# Substitutions at a nanobody interface with a lipoprotein carrier protein

The starting design was a nanobody (VHH) directed against the outer-membrane lipoprotein carrier protein of *Shewanella amazonensis*. Its CDR3 laid hydrophobic side chains against target strands bearing Phe47, Trp49, Ile59 and Phe152. CDR1 and CDR2 met target Phe72 and a polar edge around Glu75 and Asp179. All structures were computed, so every effect on binding is a prediction rather than a measurement.

Target sequence: DDAKELVSKLDVMQGIKANFSQKVTDQNGKLIQEGSGVIAMHQPDAFYWHLTAPDESLIVAKDNSVWVYNPFAEEVSILDMEDILKASPMALLVHRDEKRWNEYQIDRKGSCFDITPRQGVESAVDTVSVCFANNTLSDIRLTDAQGSTSHFSLSEQAAVTDADESLFQFQIPDGVSIDDQRRQ

Starting design: QVQLVESGGGLVQAGGSLRLSCAASGFTFSRSPMGWYRQAPGKQRELVAAISTRGKPNYADFVEGRFTISRGNAKNTVYLQMNSLSVEDTAVYYCATTLLQDPLYLRQYWGQGTQVTVSS

Computed backbone of the complex, before any changes:
Amino acid sequence: DDAKELVSKLDVMQGIKANFSQKVTDQNGKLIQEGSGVIAMHQPDAFYWHLTAPDESLIVAKDNSVWVYNPFAEEVSILDMEDILKASPMALLVHRDEKRWNEYQIDRKGSCFDITPRQGVESAVDTVSVCFANNTLSDIRLTDAQGSTSHFSLSEQAAVTDADESLFQFQIPDGVSIDDQRRQ
Amino acid sequence: QVQLVESGGGLVQAGGSLRLSCAASGFTFSRSPMGWYRQAPGKQRELVAAISTRGKPNYADFVEGRFTISRGNAKNTVYLQMNSLSVEDTAVYYCATTLLQDPLYLRQYWGQGTQVTVSS
Repeated sequence: DDAKELVSKLDVMQGIKANFSQKVTDQNGKLIQEGSGVIAMHQPDAFYWHLTAPDESLIVAKDNSVWVYNPFAEEVSILDMEDILKASPMALLVHRDEKRWNEYQIDRKGSCFDITPRQGVESAVDTVSVCFANNTLSDIRLTDAQGSTSHFSLSEQAAVTDADESLFQFQIPDGVSIDDQRRQ
Repeated sequence: QVQLVESGGGLVQAGGSLRLSCAASGFTFSRSPMGWYRQAPGKQRELVAAISTRGKPNYADFVEGRFTISRGNAKNTVYLQMNSLSVEDTAVYYCATTLLQDPLYLRQYWGQGTQVTVSS
């Protein structure tokens, strides 16, 4: 089935890093935001997303925690992975919780897979589309519940190496406020 | 749906004061950082002040102690007290936030802005 195909393609990758460009549009197609940065992921538990232009933002997920660096507020928030998995099916690409996967319908459309919430599932997300080219991740498109869409176009995709493991080891910058929202 | 609505702008003489307010809805206000930006004609939008989820303020260098940002979590409102205003402070002031669990990955949300005009 289509979900097993997606898992198979993600397993072949094992770990990927790439440059991205991002364009965010509203429900009417108006450009709201654009940017660029670096994305990296390493199965089964690591995710790195670093917007480097125009303004810096950073998400690092590892094990059961997610660090979100919010530079305009000079603050790092720490969240449980479970809470991120509830907010976005994109996190399923890294952290394959069977319970969360069962909340989504996955339909293959050519080289892309559409991930949509099943009927009756409350979600901030309308759809996620994950596309592959040359046996690697090429595009990710997300549409939120208000109709806004983000398109990540990947380039310079490469396998994650041992030298890259430091990307997933978040270091809290000096002088920032810490907002730990995890349940203990 | 995230909504940010600014108020409190207007015309003021140099040396005067204004207090801006931003009413927020559609998200968990107490768990989101808040900020004020401004944009003068022909210039890029620039950060004026931000306040963390824990209430720690941060100010741009040009503020020079004249402004104070605060937040009222019970009223879902962020404030900017602006004192000792000069003509260089004339701009549209925007309230902004980002959501920690935003499915579009830390997208910024903006209000429509409120005009502040400082006359000499």

Numbering is sequential along each chain and follows no antibody scheme. Substituted positions belong to the binder, and their contact partners to the target. Each mutant was made from, and compared with, the working design, meaning the best so far. Substitutions were carried forward only where stated.

## The CDR3 hydrophobic contacts and the Phe72 patch

L100W, Y105I and L106N altered CDR3, where Leu100 had touched target Val68 and Leu79, Tyr105 target Phe47, Trp49, Met90 and Phe152, and Leu106 target Trp49, Ile59 and Val68. Relative to the working design, predicted binding deteriorated. In a shifted pose, Ile105 reached only Met90 and Leu142, while Asn106 hydrogen-bonded to Ser57 but left Val68. Removing a ring and adding an amide may have suited this nonpolar surface poorly.

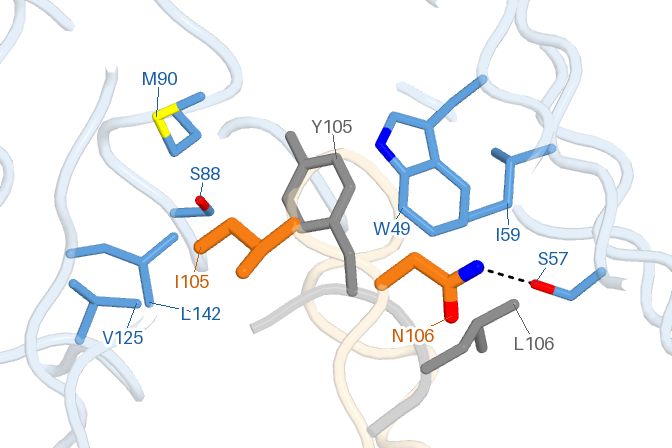
Y105I and L106N near target Trp49, Ile59 and Met90, with old side chains gray, new ones orange and target residues blue. The close-ups each come from a single predicted structure, whose polar contacts are dashed; a bond that most other predictions lack is treated as absent in the text.

The next mutant combined P33S in CDR1, S52H in CDR2 and L106M. Pro33 had rested on target Phe72 and Ala73, Ser52 on Glu75, and Leu106 on Trp49. Predicted binding was worse than that of the working design. Ser33 and His52 both hydrogen-bonded to Glu75, but binder Thr53 lost its backbone bond to that residue, and Met106 left Trp49. The new bonds apparently did not repay these losses.

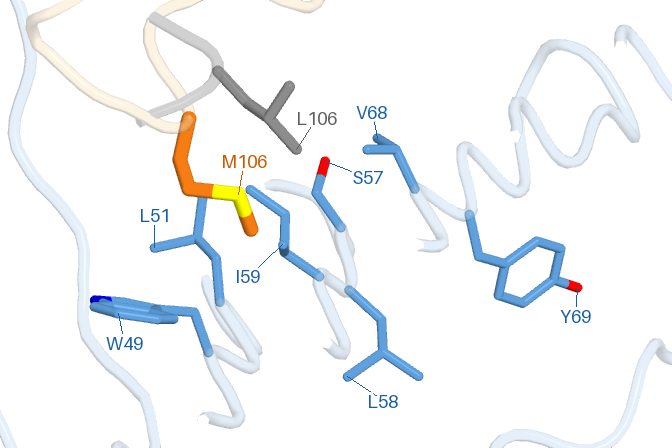
L106M with target Trp49, Leu51, Ser57 and Ile59.

A50Y and N58K in CDR2 came with T98Y in CDR3. Ala50 and Thr98 had flanked target Phe72, and Asn58 had touched Glu74. The set was predicted to disfavor binding. Tyr50 hydrogen-bonded to Asn70 and Lys58 formed a salt bridge with Glu74, but Tyr98 made little contact and binder Pro33 lost Phe72 and Ala73. Two added rings may have crowded the patch.

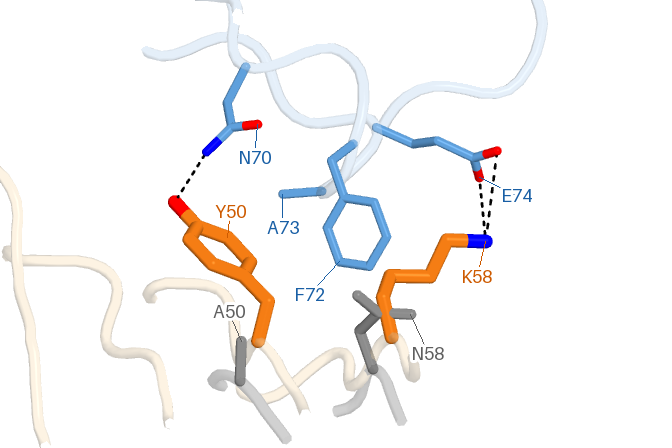
N58K and A50Y beside target Asn70, Phe72, Ala73 and Glu74.

P33N, M34L and T97I replaced the proline on target Phe72 and Ala73, a CDR1 methionine that grazed Phe72, and a CDR3 threonine with no steady contact. In the model, binding probably weakened. The pose shifted, and Asn33 kept Ala73 and hydrogen-bonded to Glu75. Leu34 and Ile97 had no stable partners, so any effect of theirs was presumably indirect.

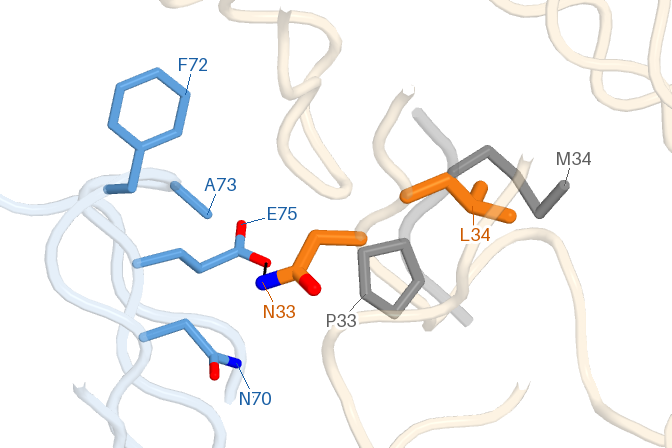
P33N and M34L near target Phe72, Ala73 and Glu75.

## CDR1 and the length of CDR3

R31Q, L100H and Q108S were combined. Arg31 in CDR1 had hydrogen-bonded to target Gln181, Leu100 had touched Val68, Ser77 and Leu79, and the Gln108 backbone had bonded to Gln33. The prediction placed this mutant level with the working design. His100 hydrogen-bonded to Asn70, Ser77 and Gln181, perhaps offsetting contacts lost at binder positions 104 and 108 as the pose moved.

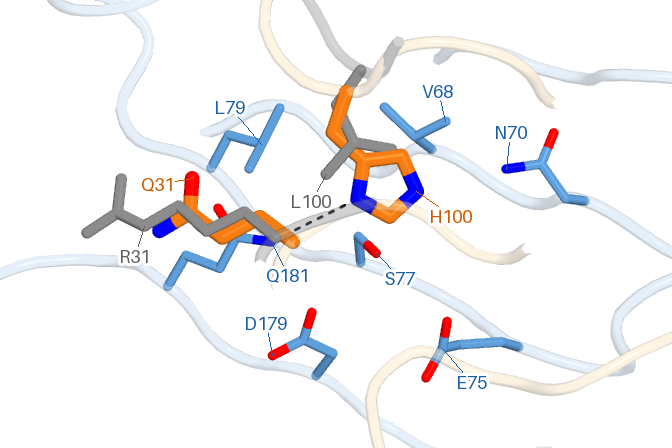
L100H and R31Q with target Asn70, Ser77 and Gln181.

P33S alone removed the ring that lay against target Phe72 and Ala73. Predicted binding persisted unchanged. Ser33 only brushed the target, but the pose shifted and binder Arg31 gained a salt bridge to Asp179, which may have compensated.

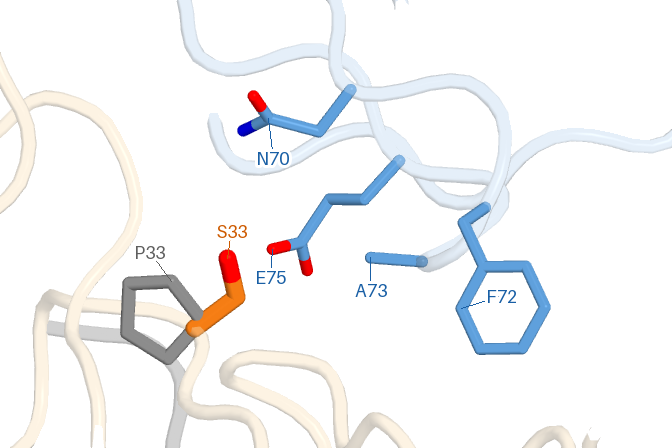
P33S beside target Asn70, Phe72, Ala73 and Glu75.

S52A, Q101G and Y105F changed residues that had touched target Glu75, Asp83 and the aromatic cluster around Trp49, respectively. Computed binding was on par with the working design. Ala52 and Phe105 kept their predecessors' partners, suggesting that neither hydroxyl was needed. Gly101 gave up Asp83.

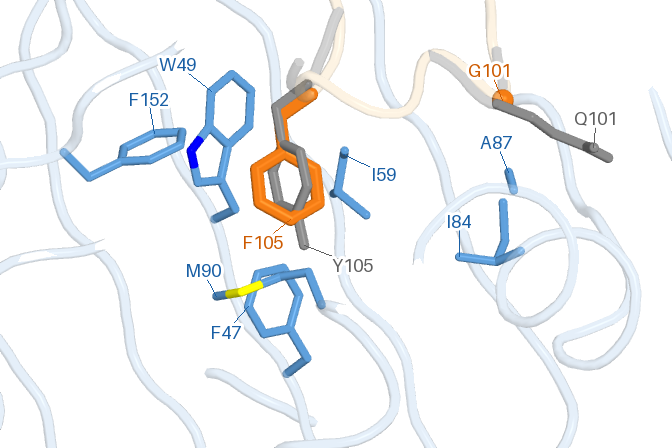
Y105F and Q101G with target Phe47, Trp49, Ile84 and Phe152.

R31L, T98W and L104Y followed. Arg31 had contacted target Gln181 and Thr98 target Phe72, while Leu104 had lain on Leu142, Asp144, Ser148 and Ser150. The predicted influence on binding was neutral. In a shifted pose, Trp98 spanned Trp49 to Phe72, and Tyr104 entered a different pocket lined by Phe47, Met90 and Ala91, hydrogen-bonding to His95. Losses elsewhere in CDR1 and CDR2 may have cancelled these gains.

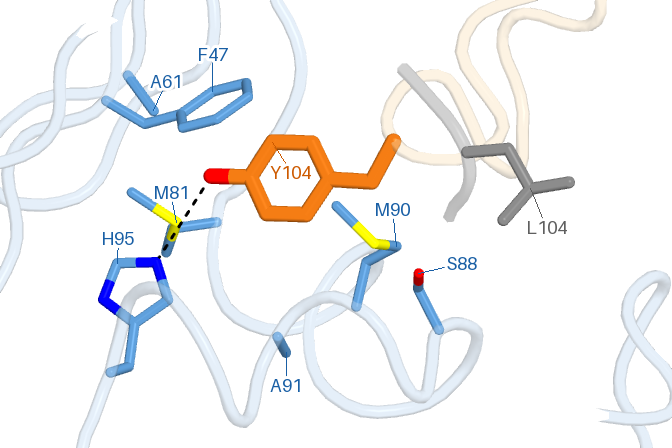
L104Y near target Phe47, Met90 and His95, with the old binder laid onto the new pose.

P33N alone placed an amide where proline had met target Phe72 and Ala73. Binding was expected to hold steady. Asn33 kept Ala73, and binder Arg31 again paired with Asp179 as the pose moved. The probable decline seen with M34L and T97I was therefore unlikely to stem from P33N by itself.

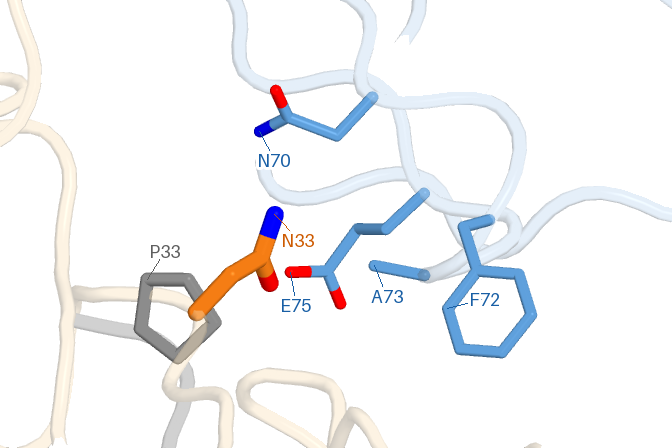
P33N beside target Asn70, Phe72, Ala73 and Glu75.

L104F, L106V and R107L replaced the leucines on target Leu142 and Trp49 and an arginine that had touched Ile32 and hydrogen-bonded to Ser148. The mutant was modelled as level with the working design. With the pose shifted, Phe104 occupied the Phe47 pocket, Val106 kept Trp49 and Ile59, and Leu107 touched Val24. Binder Tyr105 lost Phe47 and Trp49, so packing seemed to be exchanged rather than added.

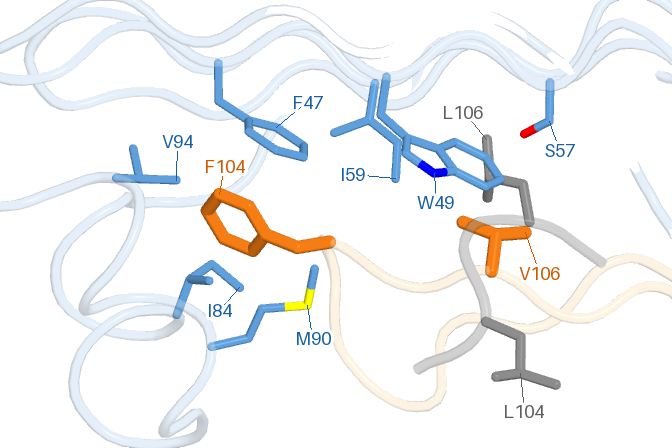
L104F and L106V near target Phe47, Trp49 and Met90, with the old binder laid onto the new pose.

## CDR2 and the tip of CDR3

R54K changed a CDR2 arginine that had only skimmed target Glu75 and the stretch from Ser177 to Asp179. Predicted binding remained unchanged. Lys54 formed a salt bridge with Asp179, but such pairs often gain little at an interface edge, where water competes for both charges.

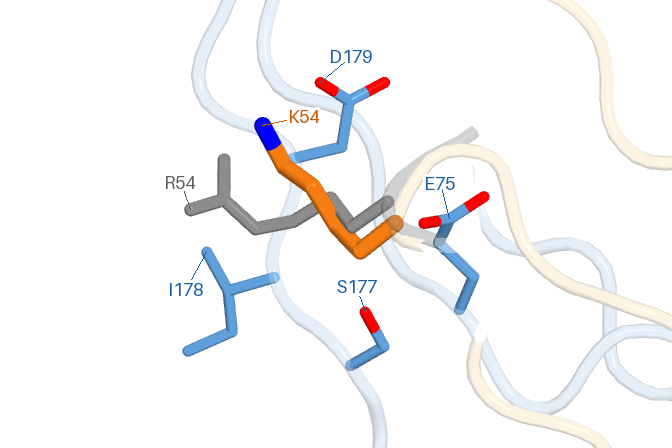
R54K with target Glu75, Ser177, Ile178 and Asp179.

A50I, K56Y and L104D altered the alanine on target Phe72, a CDR2 lysine bonded to the Gly175 backbone, and the leucine on Leu142. Predicted binding matched that of the working design. Ile50 covered Phe72 and Ala73, which binder Pro33 lost, and Tyr56 touched Ser177. Asp104 hydrogen-bonded to Gln22 and Ser150, suggesting that this site was polar enough to accept a charge.

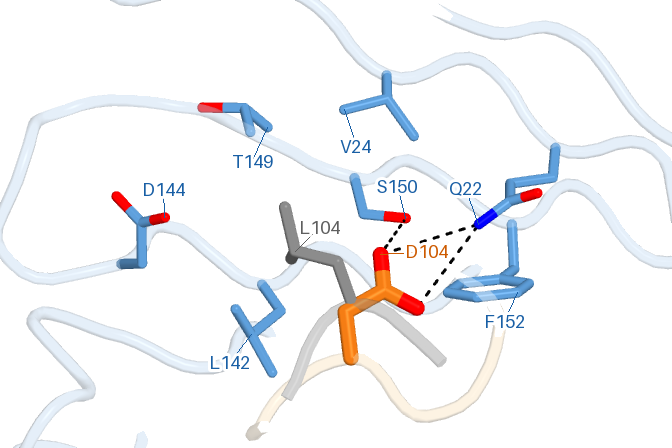
L104D with target Gln22, Leu142, Ser150 and Phe152.

S52A, T98E and L104F changed residues lying on target Glu75, Phe72 and Leu142, respectively. The set was predicted to favor binding and became the working design. The pose shifted, with Ala52 staying on Glu75. Glu98 kept Phe72 and added hydrogen bonds to Ser57 and Asn70, while Phe104 settled against Phe47, Met90 and Ala91. Polar anchoring and pocket filling may have acted together, although no substitution was isolated.

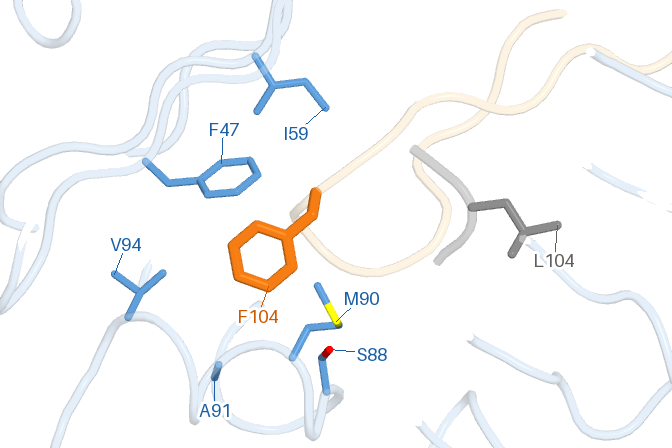
L104F near target Phe47, Met90 and Ala91, with the old binder laid onto the new pose.

## The Trp49 surface and the acidic margins

L106I changed a leucine that now touched target Trp49, Ser57, Ile59 and Val68. Binding was expected to strengthen slightly, and the substitution was carried forward. Ile106 kept the same partners, and binder Gln108 gained a hydrogen bond to Asp55. Branching nearer the backbone may have steadied this stretch of CDR3.

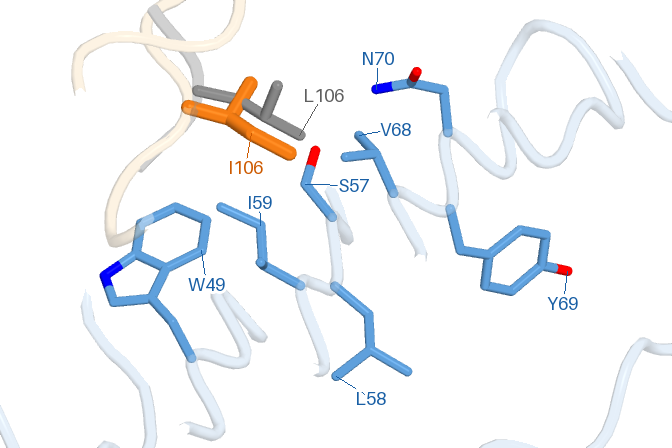
L106I against target Trp49, Ser57, Ile59 and Val68.

Y105F removed the hydroxyl from a tyrosine that now hydrogen-bonded to target Ser150 and touched Trp49 and Phe152. The prediction placed it level with the working design. Phe105 added Met90 and Leu142, plausibly balancing the lost bond and the reduced packing of binder Ile106.

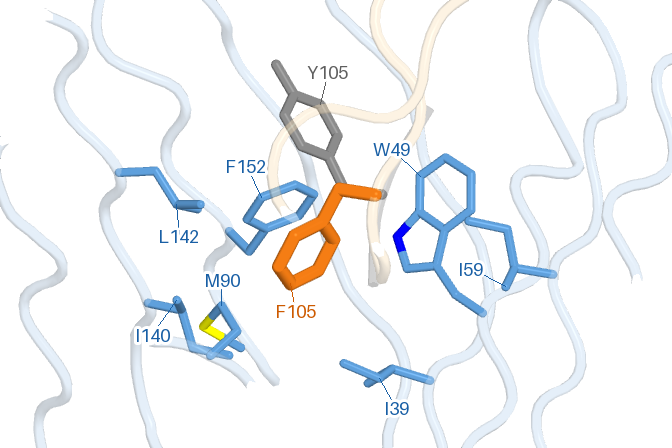
Y105F among target Trp49, Met90, Leu142 and Phe152.

R54K, R107Q and Q108T replaced arginines paired with target Asp179 and Asp144 and a glutamine bonded to Gln33 and Asp55. Predicted binding was essentially unchanged. Lys54 hydrogen-bonded to the Ile178 backbone, whereas Gln107 and Thr108 scarcely reached the target. New contacts from binder Leu100 and Phe104 may have made up the difference.

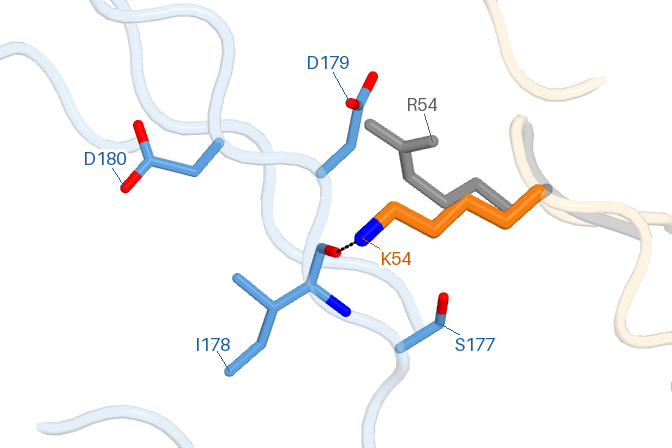
R54K beside target Ser177, Ile178, Asp179 and Asp180.

Y105F, R107Q and Q108T together changed the side chains bonded to target Ser150, Asp144 and Asp55. Computed binding was worse than that of the working design. Those bonds disappeared, as did the links from binder Arg54 to Asp179 and binder Lys56 to Gly175. Polar losses may have accumulated, but the preceding mutant tolerated most of them, so the contacts did not fully explain the result.

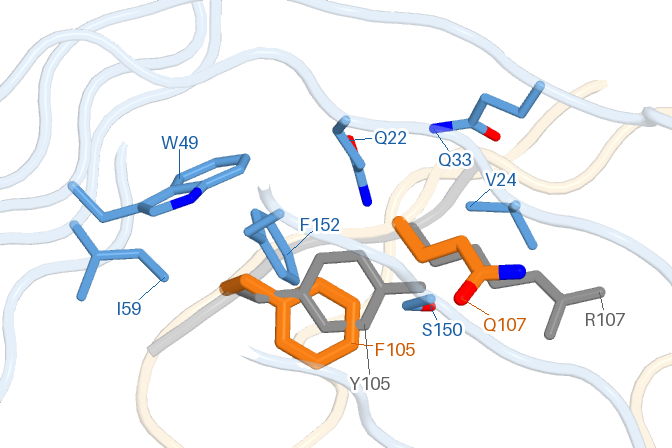
Y105F and R107Q with target Val24, Trp49, Ser150 and Phe152.

T53R replaced a CDR2 threonine that had held target Glu75 through both backbone and side chain. Its predicted influence on binding was neutral. Arg53 kept the backbone bond and paired with Asp179, but binder Arg54 lost that same partner, so the salt bridge apparently just changed hands.

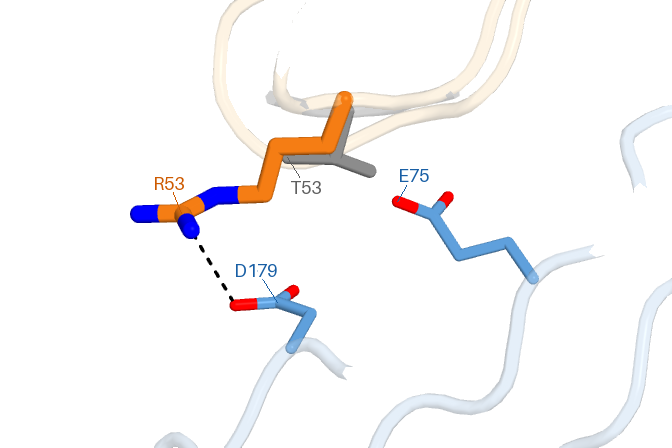
T53R with target Glu75 and Asp179.

R54K, P103G and Y105F changed the arginine paired with target Asp179, a CDR3 proline on Ile84 and Ser88, and the tyrosine bonded to Ser150. The prediction placed this mutant above the working design, and all three were kept. Lys54 and Gly103 made little contact, while Phe105 lay against Trp49, Met90, Ile140, Leu142 and Phe152. Binder Gln101 gained a hydrogen bond to Ser150, and binder Asp102 gained bonds to Ser88 and the Met90 backbone. R54K and Y105F had each appeared neutral alone, so glycine may have let the loop settle, although P103G was never tested separately.

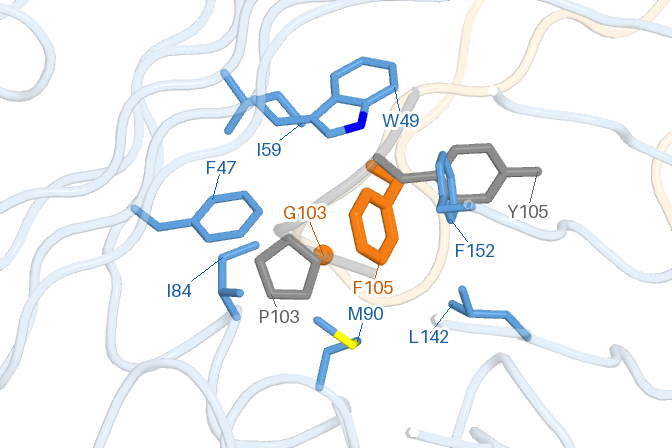
Y105F and P103G with target Trp49, Ile84, Met90 and Phe152.

## The whole interface

The best design carried S52A, R54K, T98E, P103G, L104F, Y105F and L106I. It was predicted to bind far better than the starting design, with a confidently modelled interface.

Final design: QVQLVESGGGLVQAGGSLRLSCAASGFTFSRSPMGWYRQAPGKQRELVAAIATKGKPNYADFVEGRFTISRGNAKNTVYLQMNSLSVEDTAVYYCATELLQDGFFIRQYWGQGTQVTVSS

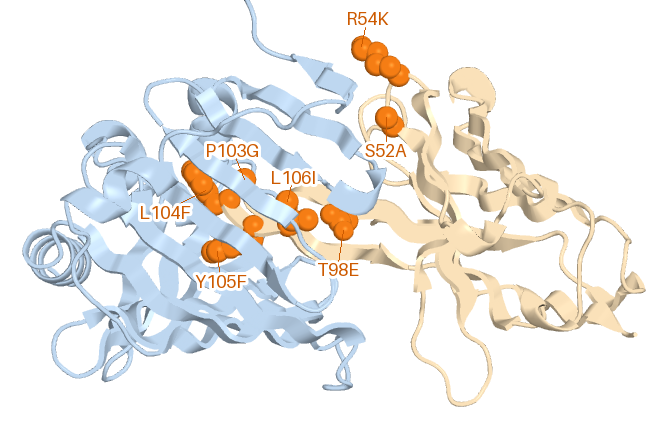
The final complex, with the target pale blue, the binder pale orange and side chains that differ from the start as orange spheres.

The predictions favored a hydrophobic CDR3 core: phenylalanine at binder position 104 for the target pocket of Phe47, Met90 and Ala91, an aromatic ring at 105 for Trp49 and Phe152, and a branched aliphatic residue at 106 for Ile59 and Val68. Polar anchors surrounded this core, with binder Glu98 bonding to Ser57 and Asn70, binder Asp102 to Ser88 and binder Arg107 to Asp144, in a loop that accommodated glycine at 103. Compact residues at binder positions 33, 50 and 52 suited target Phe72 and Glu75, alongside the backbone bond from position 53 to Glu75.

The predictions disfavored combinations that removed the ring at 105 while making 106 polar, placed tyrosines at both 50 and 98, disrupted the backbone bond to target Glu75, or trimmed the polar groups at 105, 107 and 108 together. New salt bridges to target Asp179 brought no predicted gain on their own.